The target is the coat protein of a member of the Fiersviridae, a family of small RNA bacteriophages. Its binding site combines a largely nonpolar stretch of helix and loop with neighbouring strands and several charged side chains. The binder is a nanobody, and both chains are numbered sequentially, without an antibody numbering scheme. All structures and outcomes described here are computed, not measured.

Target sequence: MPAMAAIVCKKADETTDITYDALSGSPGDGGQAMWRQDTGAAVGLPVGYRATLTMSTQWNGPRTARRATLVYKRPYSLLNSTTNRYESQDSLVARTEITVPQAIPASEINEGVYQFLNLIGKASGLVKQCVAAGYAAT

Starting nanobody: EVQLVESGGGLVQPGRSLTLSCAASGFTVSTNRMGWYRQAPGKQRELVAAIDGDKAGYADSVKGRFTISRDNAKNSIYLQMNSLRPEDTALYYCARYVEDKYGYYFVWGQGTQVTVSS

A model of the two together, with the target as the first chain:
């Protein structure tokens, strides 16, 4: 298993780097690994208003598959200039669940996982654009 | 009494540099989250840079050009502004973040004007 490390990815412009710091690794089956954006403009935010990614993996009941769950939460907040208080409005939440069966060869699991994540993560791709606009492809 | 006093603003030509200072009293800057914000006419006050312990962070528009720093002996924070552009023209505020039982609020200074024009 890879060691817990910071993740560098691109902002929406697909060119500017942004870092999600490693907060904690998974303590075991069902336990969460967590990253948080603690760099850049996020330094000016309270920690509860910063974006996070959590990851956990666990066996299903009969131990025939592992389930990976990824949760991204990005709070949106504004300075209220009248009250001089920082107010949370809402959060963008993305959940991804991948079932990884034991009976499939490791090379097939690897290809499937990578193709799925590459499809949804393609730079300036159709899936990103549709999801951000709130509409399915027509 | 808590006070933040900004200084160092002025009129400069594009491409030049300025250093802003913020002297704090009534609390210790090294144990507080501090920042620089700016407000152009008709716009919302926006973050420029923040410092919290040993971490410094910047808005994308100033990253690589501006540097926030702290001098614990003088109980002050600074903003070094290099390669200034006309869009950096604004009233610059020093800010202290305060958390109480009702949430998060800011203590501001009076602001110092920075004007970048030919």
């Amino acid at each position: 298993m890879p060691a817990m490390a910071a993740i560098v990815c691109k902002k929406a412009d697909e060119t500017t780097d942004i870092t999600y710091d490693a907060l904690s690794g998974s303590p075991g089956d069902g336990g969460q690994a967590m990253w948080r954006q603690d760099t850049g403009a996020a330094v000016g935010l309270p920690v509860g208003y910063r974006a996070t990614l959590t990851m956990s993996t666990q066996w299903n009941g009969p131990r025939t598959a592992r389930r990976a769950t990824l949760v991204y939460k990005r709070p949106y907040s504004l300075l209220n200039s009248t009250t001089n208080r920082y107010e949370s409005q809402d959060s963008l939440v993305a959940r991804t669940e991948i079932t990884v069966p034991q009976a499939i060869p490791a090379s097939e699991i690897n290809e499937g996982v990578y193709q799925f994540l590459n499809l949804i993560g393609k730079a300036s791709g159709l899936v990103k654009q549709c999801v951000a606009a709130g509409y399915a492809a027509t | 009494e808590v006070q933040l006093v900004e200084s160092g603003g002025g009129l400069v030509q594009p491409g030049r540099s300025l250093t802003l200072s913020c002297a704090a009293s009534g609390f210790t800057v090294s144990t507080n989250r501090m920042g620089w914000y700016r407000q152009a006419p008709g716009k919302q006050r926006e973050l420029v840079a923040a410092i919290d312990g040993d971490k410094a962070g910047y808005a994308d528009s100033v990253k690589g050009r501006f540097t926030i720093s702290r001098d614990n002996a003088k109980n002050s924070i600074y903003l070094q502004m290099n390669s200034l552009r006309p869009e950096d023209t604004a009233l610059y505020y020093c800010a202290r973040y305060v958390e109480d039982k009702y949430g998060y609020y800011f203590v501001w200074g009076q602001g110092t004007q920075v004007t970048v024009s030919s």

Trial 1 makes the substitution Phe106→Tyr in CDR3. The starting design has no reliable pose, so no contacts can be assigned to the phenylalanine. Predicted binding moves sharply upward, and the variant becomes the current lead. Tyr106 rests against target Tyr86. The added hydroxyl may suit a partly exposed ring, although no hydrogen bond appears to explain so large a gain.

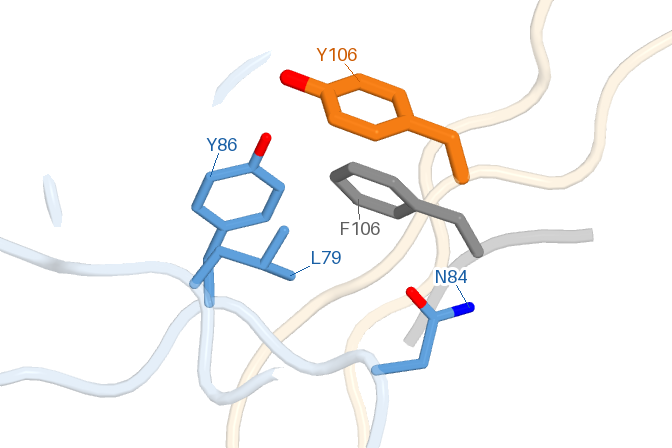
Phe106→Tyr, with the old side chain in gray, the new in orange, and target Leu79, Asn84 and Tyr86 in blue. The close-ups each come from a single predicted structure, whose polar contacts are dashed; some don't hold up in repeat predictions, and the text doesn't count them.

Trial 2 introduces Ala56→Ile in CDR2, where the alanine grazes target Val43. The substitution is predicted to impair binding severely, and the current lead stands. No dependable complex emerges, suggesting too little room for a branched side chain.

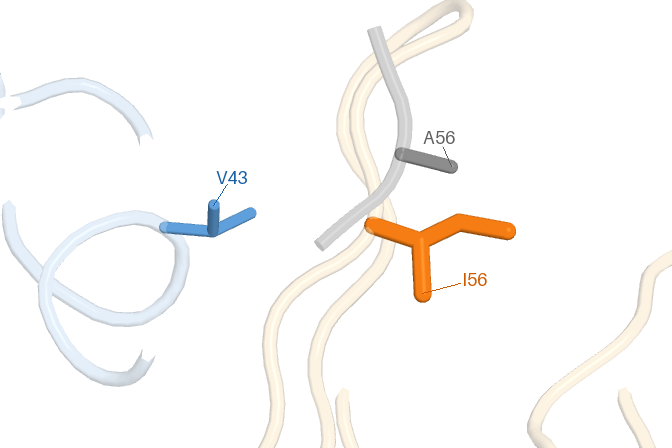
Ala56→Ile beside target Val43.

Trial 3 tests Tyr105→Gln in CDR3, replacing a ring that lies against target Arg85. Predicted affinity is badly compromised, and Tyr105 stays. The pose becomes uncertain, perhaps because glutamine lacks the broad face that tyrosine offers an arginine.

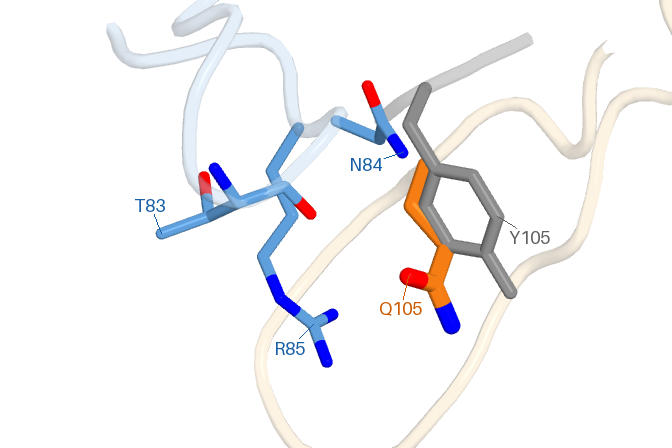
Tyr105→Gln near target Thr83, Asn84 and Arg85.

In trial 4, Tyr102→Gly removes a CDR3 side chain that brushes target Arg85 and Glu87. Predicted binding falls steeply, and the variant is set aside. It has no settled pose. Such light contacts hardly explain the loss, but glycine may make the loop too flexible.

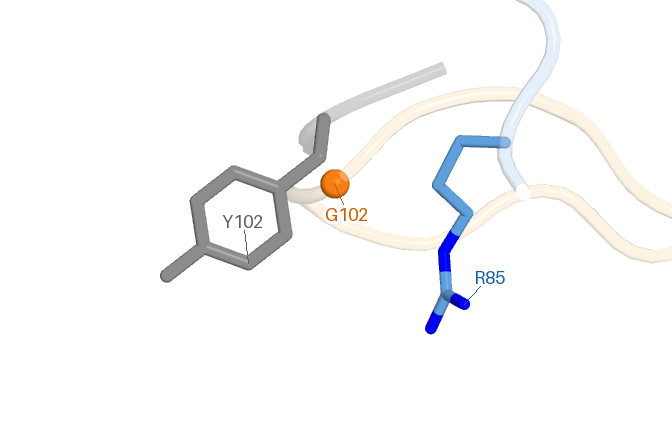
Tyr102→Gly, laid onto the earlier design's pose, with target Arg85.

Trial 5 places Tyr58→Asp in CDR2, at a position in faint contact with target Gly40 and Ala41. This is expected to weaken binding greatly, and it is not kept. The nanobody can no longer be placed reliably. A carboxylate may pay to shed water near a surface that offers no compensating charge.

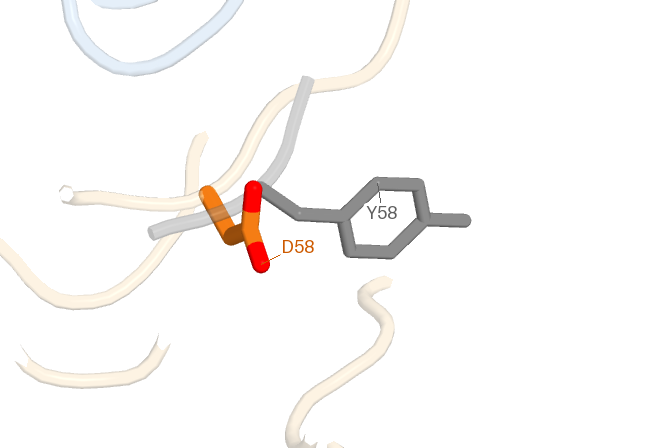
Tyr58→Asp, with no target residue close enough to be drawn.

Trial 6 makes Tyr104→Ile in CDR3. The tyrosine sits among target Leu45, Pro46, Tyr49 and Tyr86, hydrogen-bonds to Ser77, and forms a backbone-to-backbone hydrogen bond with Tyr86. The substitution gives a much poorer computed affinity, so tyrosine remains. No clear binding mode survives, plausibly because a short, β-branched side chain cannot span the surfaces that the ring reaches.

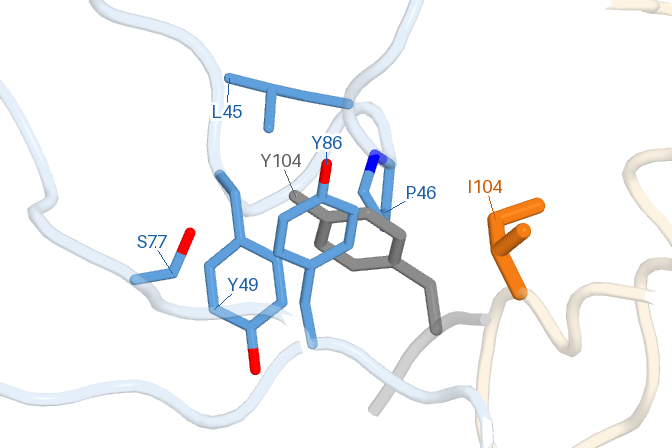
Tyr104→Ile among target Leu45, Pro46, Tyr49, Ser77 and Tyr86.

Trial 7 examines Ala50→Val in CDR2, where the alanine methyl group fits against target Val43. Modelled binding drops sharply, and the current lead is unchanged. The complex is poorly defined, suggesting that this contact is too snug for two more methyl groups.

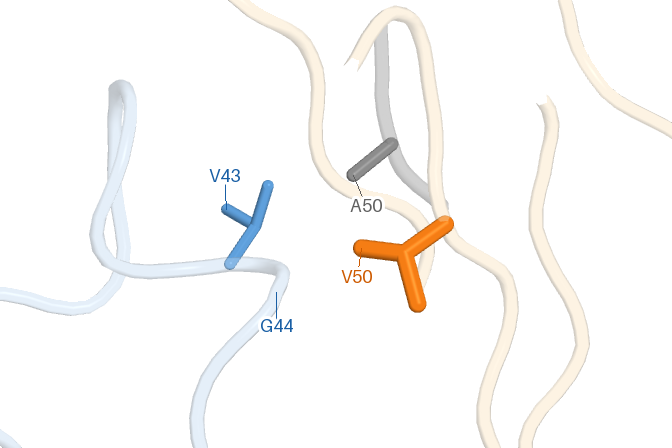
Ala50→Val beside target Val43 and Gly44.

Trial 8 introduces Arg33→Ser in CDR1. The arginine lies along target Gly44 and Leu45, close to the like charge of target Arg50. Predicted binding suffers heavily, and arginine is retained. The variant lacks a trustworthy pose, so the long side chain's packing seems to outweigh any repulsion.

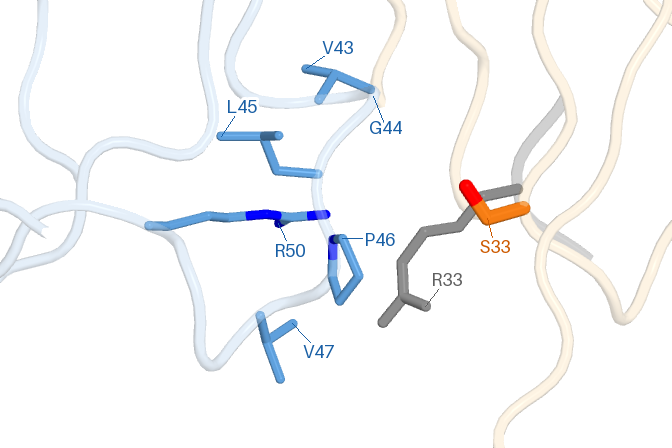
Arg33→Ser with target Gly44, Leu45, Pro46 and Arg50.

In trial 9, Lys55→Ser replaces a CDR2 residue that forms a salt bridge with target Asp21 and leans on Asp38. Predicted affinity is plainly reduced, and lysine stays. Serine only skims target Val43, while binder Asp52 loses its packing against that valine. The missing charge pair is the likeliest cause, since serine has neither the reach nor the charge for these aspartates.

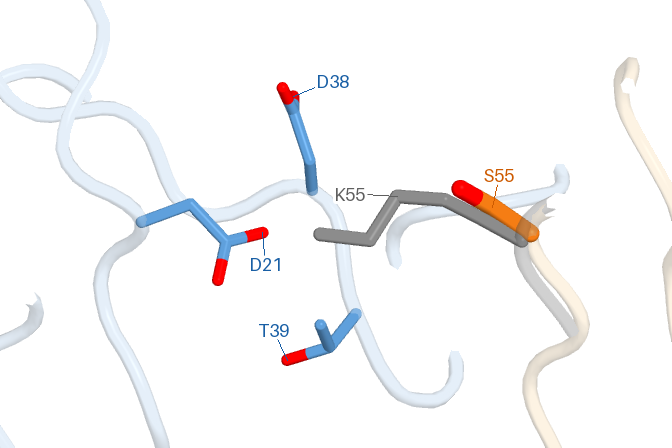
Lys55→Ser near target Asp21, Asp38 and Thr39.

Trial 10 tests Tyr104→Leu, at the residue that nestles against target Leu45, Pro46, Tyr49 and Tyr86 and hydrogen-bonds to Ser77. The predicted direction is steeply downward, and the substitution is dropped. As with isoleucine, the pose is unresolved. Hydrophobicity alone appears insufficient, and β-branching cannot be the whole explanation.

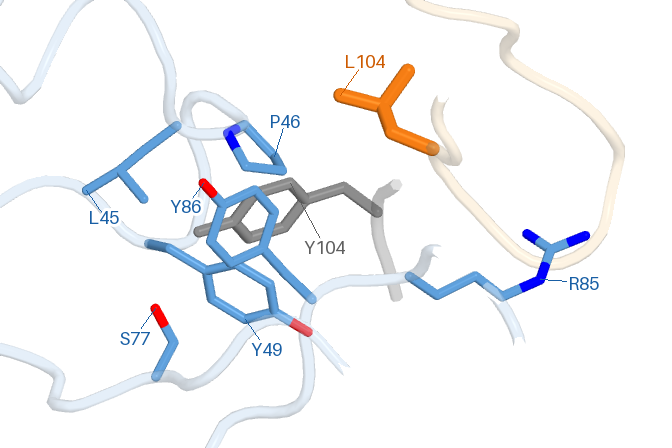
Tyr104→Leu among target Leu45, Pro46, Tyr49, Ser77, Arg85 and Tyr86.

Trial 11 makes Tyr97→Ile in CDR3, where the tyrosine rests on target Gly44. This is predicted to improve binding, and the variant, which also carries Tyr106, becomes the current lead. Ile97 meets target Pro46. Binder Arg33, Tyr102 and Tyr104 gain packing against target Pro46, Arg85 and Ser77, respectively, while binder Asp52 loses its packing against target Val43. The smaller side chain may complement the proline ring and let the surrounding loops settle closer.

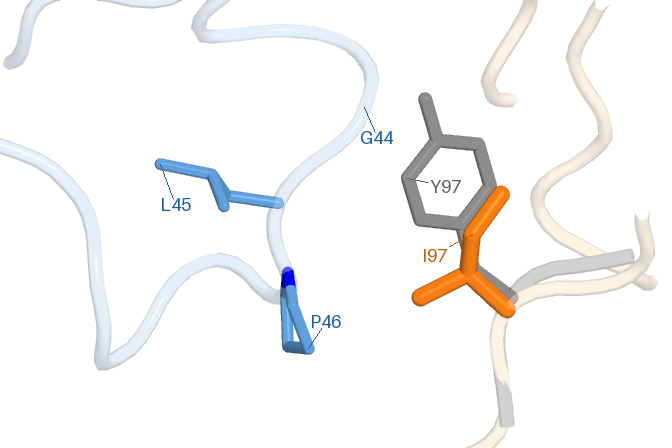
Tyr97→Ile beside target Gly44, Leu45 and Pro46.

Trial 12 introduces Glu99→Ile in CDR3, replacing a side chain that runs along target Pro46 and Tyr49. Expected affinity is severely compromised, and glutamate is kept. No convincing pose remains. Glutamate may supply packing through its methylene groups while keeping a solvated tip, an arrangement that isoleucine cannot copy.

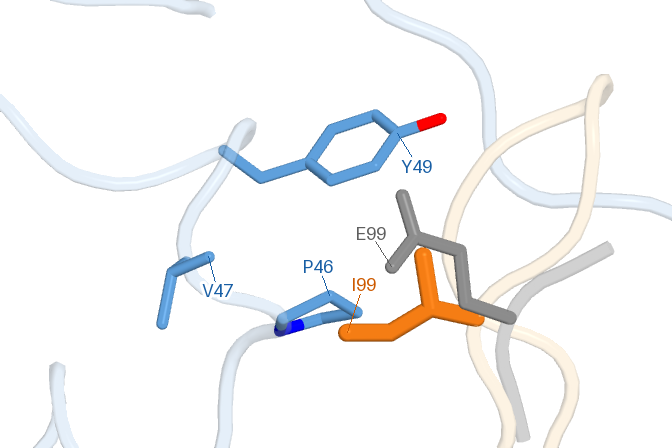
Glu99→Ile, laid onto the earlier design's pose, with target Pro46, Val47 and Tyr49.

Trial 13 applies Tyr58→Leu to the CDR2 position that brushes target Gly40 and Ala41. Predicted binding stays about level, and the current lead keeps its tyrosine. Leucine makes the same light contacts. Taken with the aspartate variant, this suggests that an uncharged, fairly hydrophobic side chain is enough here.

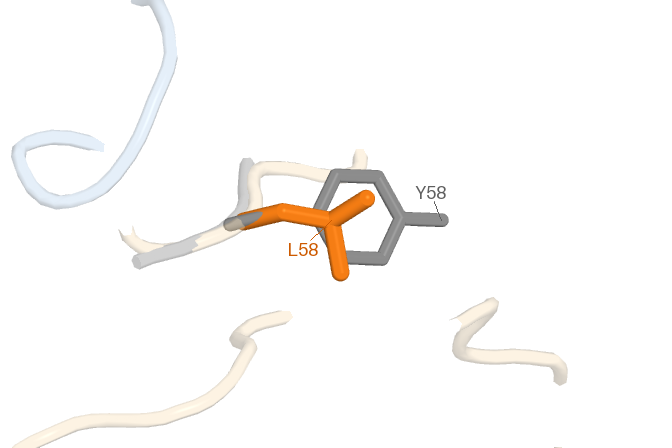
Tyr58→Leu, with no target residue near enough to be shown.

Trial 14 tests Arg33→Phe. In the current lead, the arginine covers target Gly44, Leu45 and Pro46 and hydrogen-bonds to the Leu45 backbone, still near target Arg50. The substitution is expected to impair binding greatly and is not adopted. The binding mode becomes uncertain. Since neither serine nor phenylalanine serves, the position seems to need both reach and a hydrogen-bond donor.

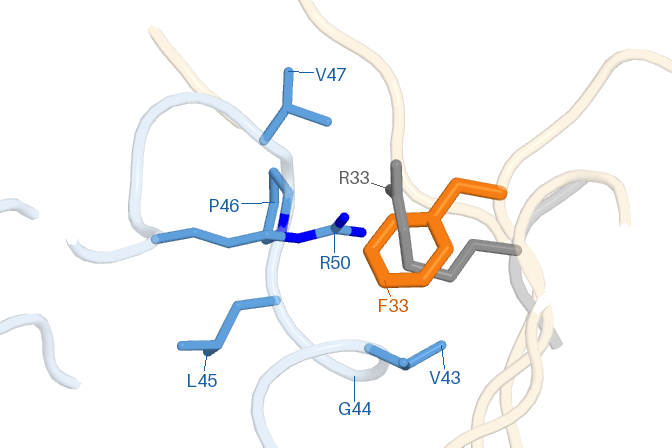
Arg33→Phe with target Gly44, Leu45, Pro46 and Arg50.

In trial 15, Gly57→Tyr adds a side chain where CDR2 just meets target Gly40 and Val43. Computed affinity is far lower, and glycine stays. The variant has no reliable placement. The ring may crowd the target helix, or the backbone may need a conformation that glycine adopts more easily.

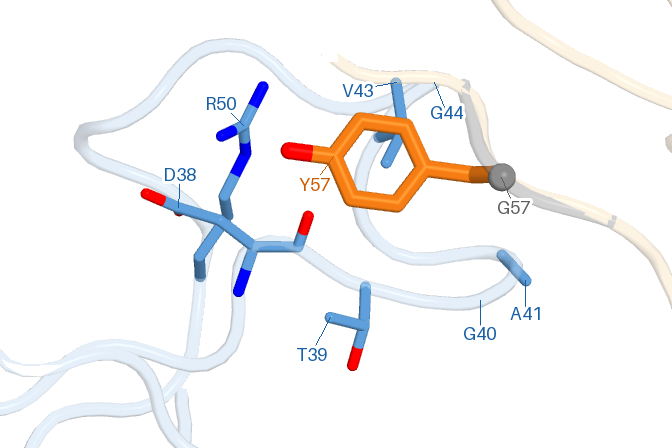
Gly57→Tyr, laid onto the earlier design's pose, near target Gly40, Ala41, Val43 and Arg50.

Trial 16 makes Tyr104→Phe. The tyrosine now contacts target Leu45, Pro46, Tyr49, Ser77 and Tyr86, and is hydrogen-bonded only through its backbone, to Tyr86. Predicted binding shows essentially no shift, and the current lead stands. Phenylalanine preserves that bond and all the packing except against Leu45. Set beside isoleucine and leucine, it points to the aromatic ring as the important feature, with the hydroxyl dispensable.

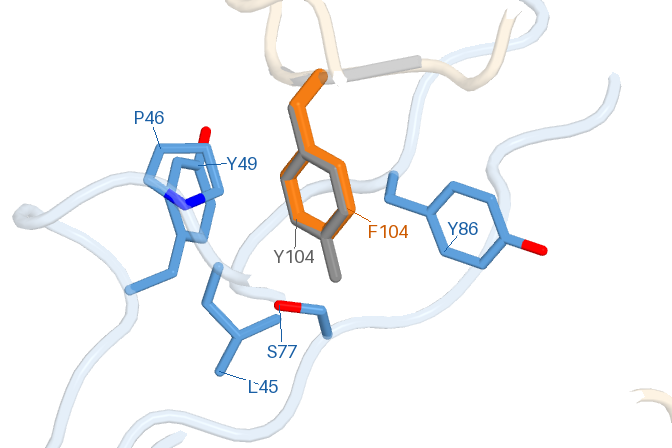
Tyr104→Phe among target Leu45, Pro46, Tyr49, Ser77 and Tyr86.

Trial 17 introduces Asp52→Ala in CDR2, where the aspartate forms a salt bridge with target Arg50. Modelled binding is much weaker, and aspartate is retained. Alanine makes no lasting target contact. Binder Arg33 also loses its hydrogen bond to target Leu45, and binder Tyr102 its packing against target Arg85. The carboxylate may organize the wider interface, partly by offsetting repulsion between binder Arg33 and target Arg50.

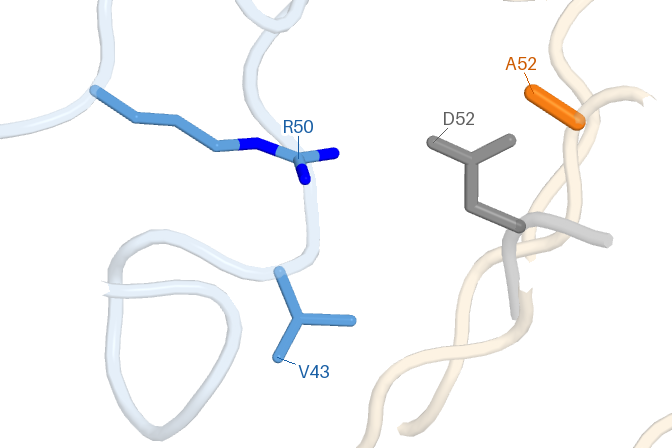
Asp52→Ala near target Val43 and Arg50.

Trial 18 examines Tyr105→Trp, enlarging the ring that lies against target Arg85. Predicted affinity is heavily compromised, and tyrosine stays. No well-defined complex results. Together with the glutamine variant, this suggests a space suited to a ring of about tyrosine's size.

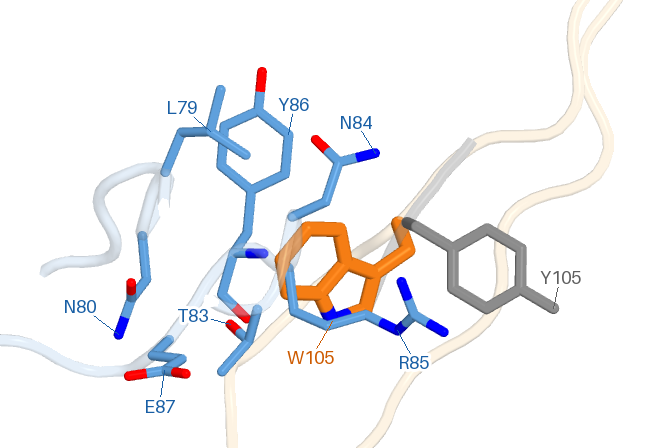
Tyr105→Trp, laid onto the earlier design's pose, near target Asn84, Arg85 and Tyr86.

The best design of the series carries Tyr97→Ile and Phe106→Tyr. It is predicted to bind far better than the start, although confidence in its modelled interface is only moderate.

Final nanobody: EVQLVESGGGLVQPGRSLTLSCAASGFTVSTNRMGWYRQAPGKQRELVAAIDGDKAGYADSVKGRFTISRDNAKNSIYLQMNSLRPEDTALYYCARIVEDKYGYYYVWGQGTQVTVSS

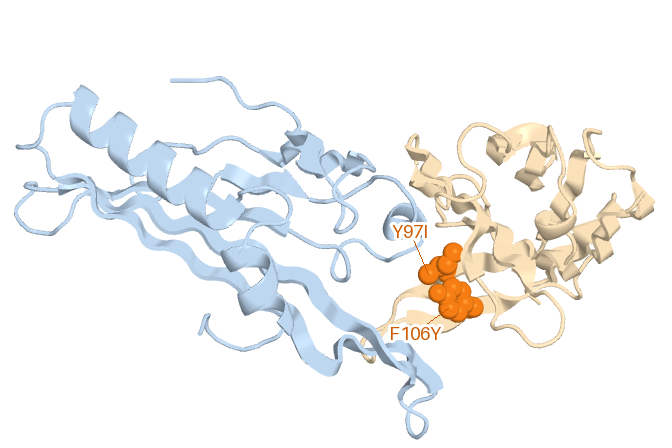
The final complex, with the target in pale blue, the binder in pale orange, and the side chains that differ from the start as orange spheres.

The predictions favor a binder that covers the target from Val43 to Tyr49 while engaging the strand at Arg85 and Tyr86. An aromatic ring at binder position 104, either tyrosine or phenylalanine, links these surfaces and pairs its backbone with the strand. Binder Arg33, Ile97 and Glu99 gather around target Pro46. Tyrosines at binder positions 102 and 105 meet target Arg85, and another at 106 meets target Tyr86.

The favored charge pairs join binder Asp52 to target Arg50 and binder Lys55 to target Asp21. The model also shows salt bridges from binder Asp60 and Asp100 to target Lys11 and Arg85, respectively, and binder Leu47 against target Ala41, though no trial tests them.

Near target Val43, the predictions favor small residues at binder positions 50, 56 and 57, while position 58 accepts tyrosine or leucine. They argue against added bulk at those small positions, aspartate at 58, an aliphatic residue at 104, a larger ring at 105, and removal of the charged side chains at 33, 52, 55 and 99.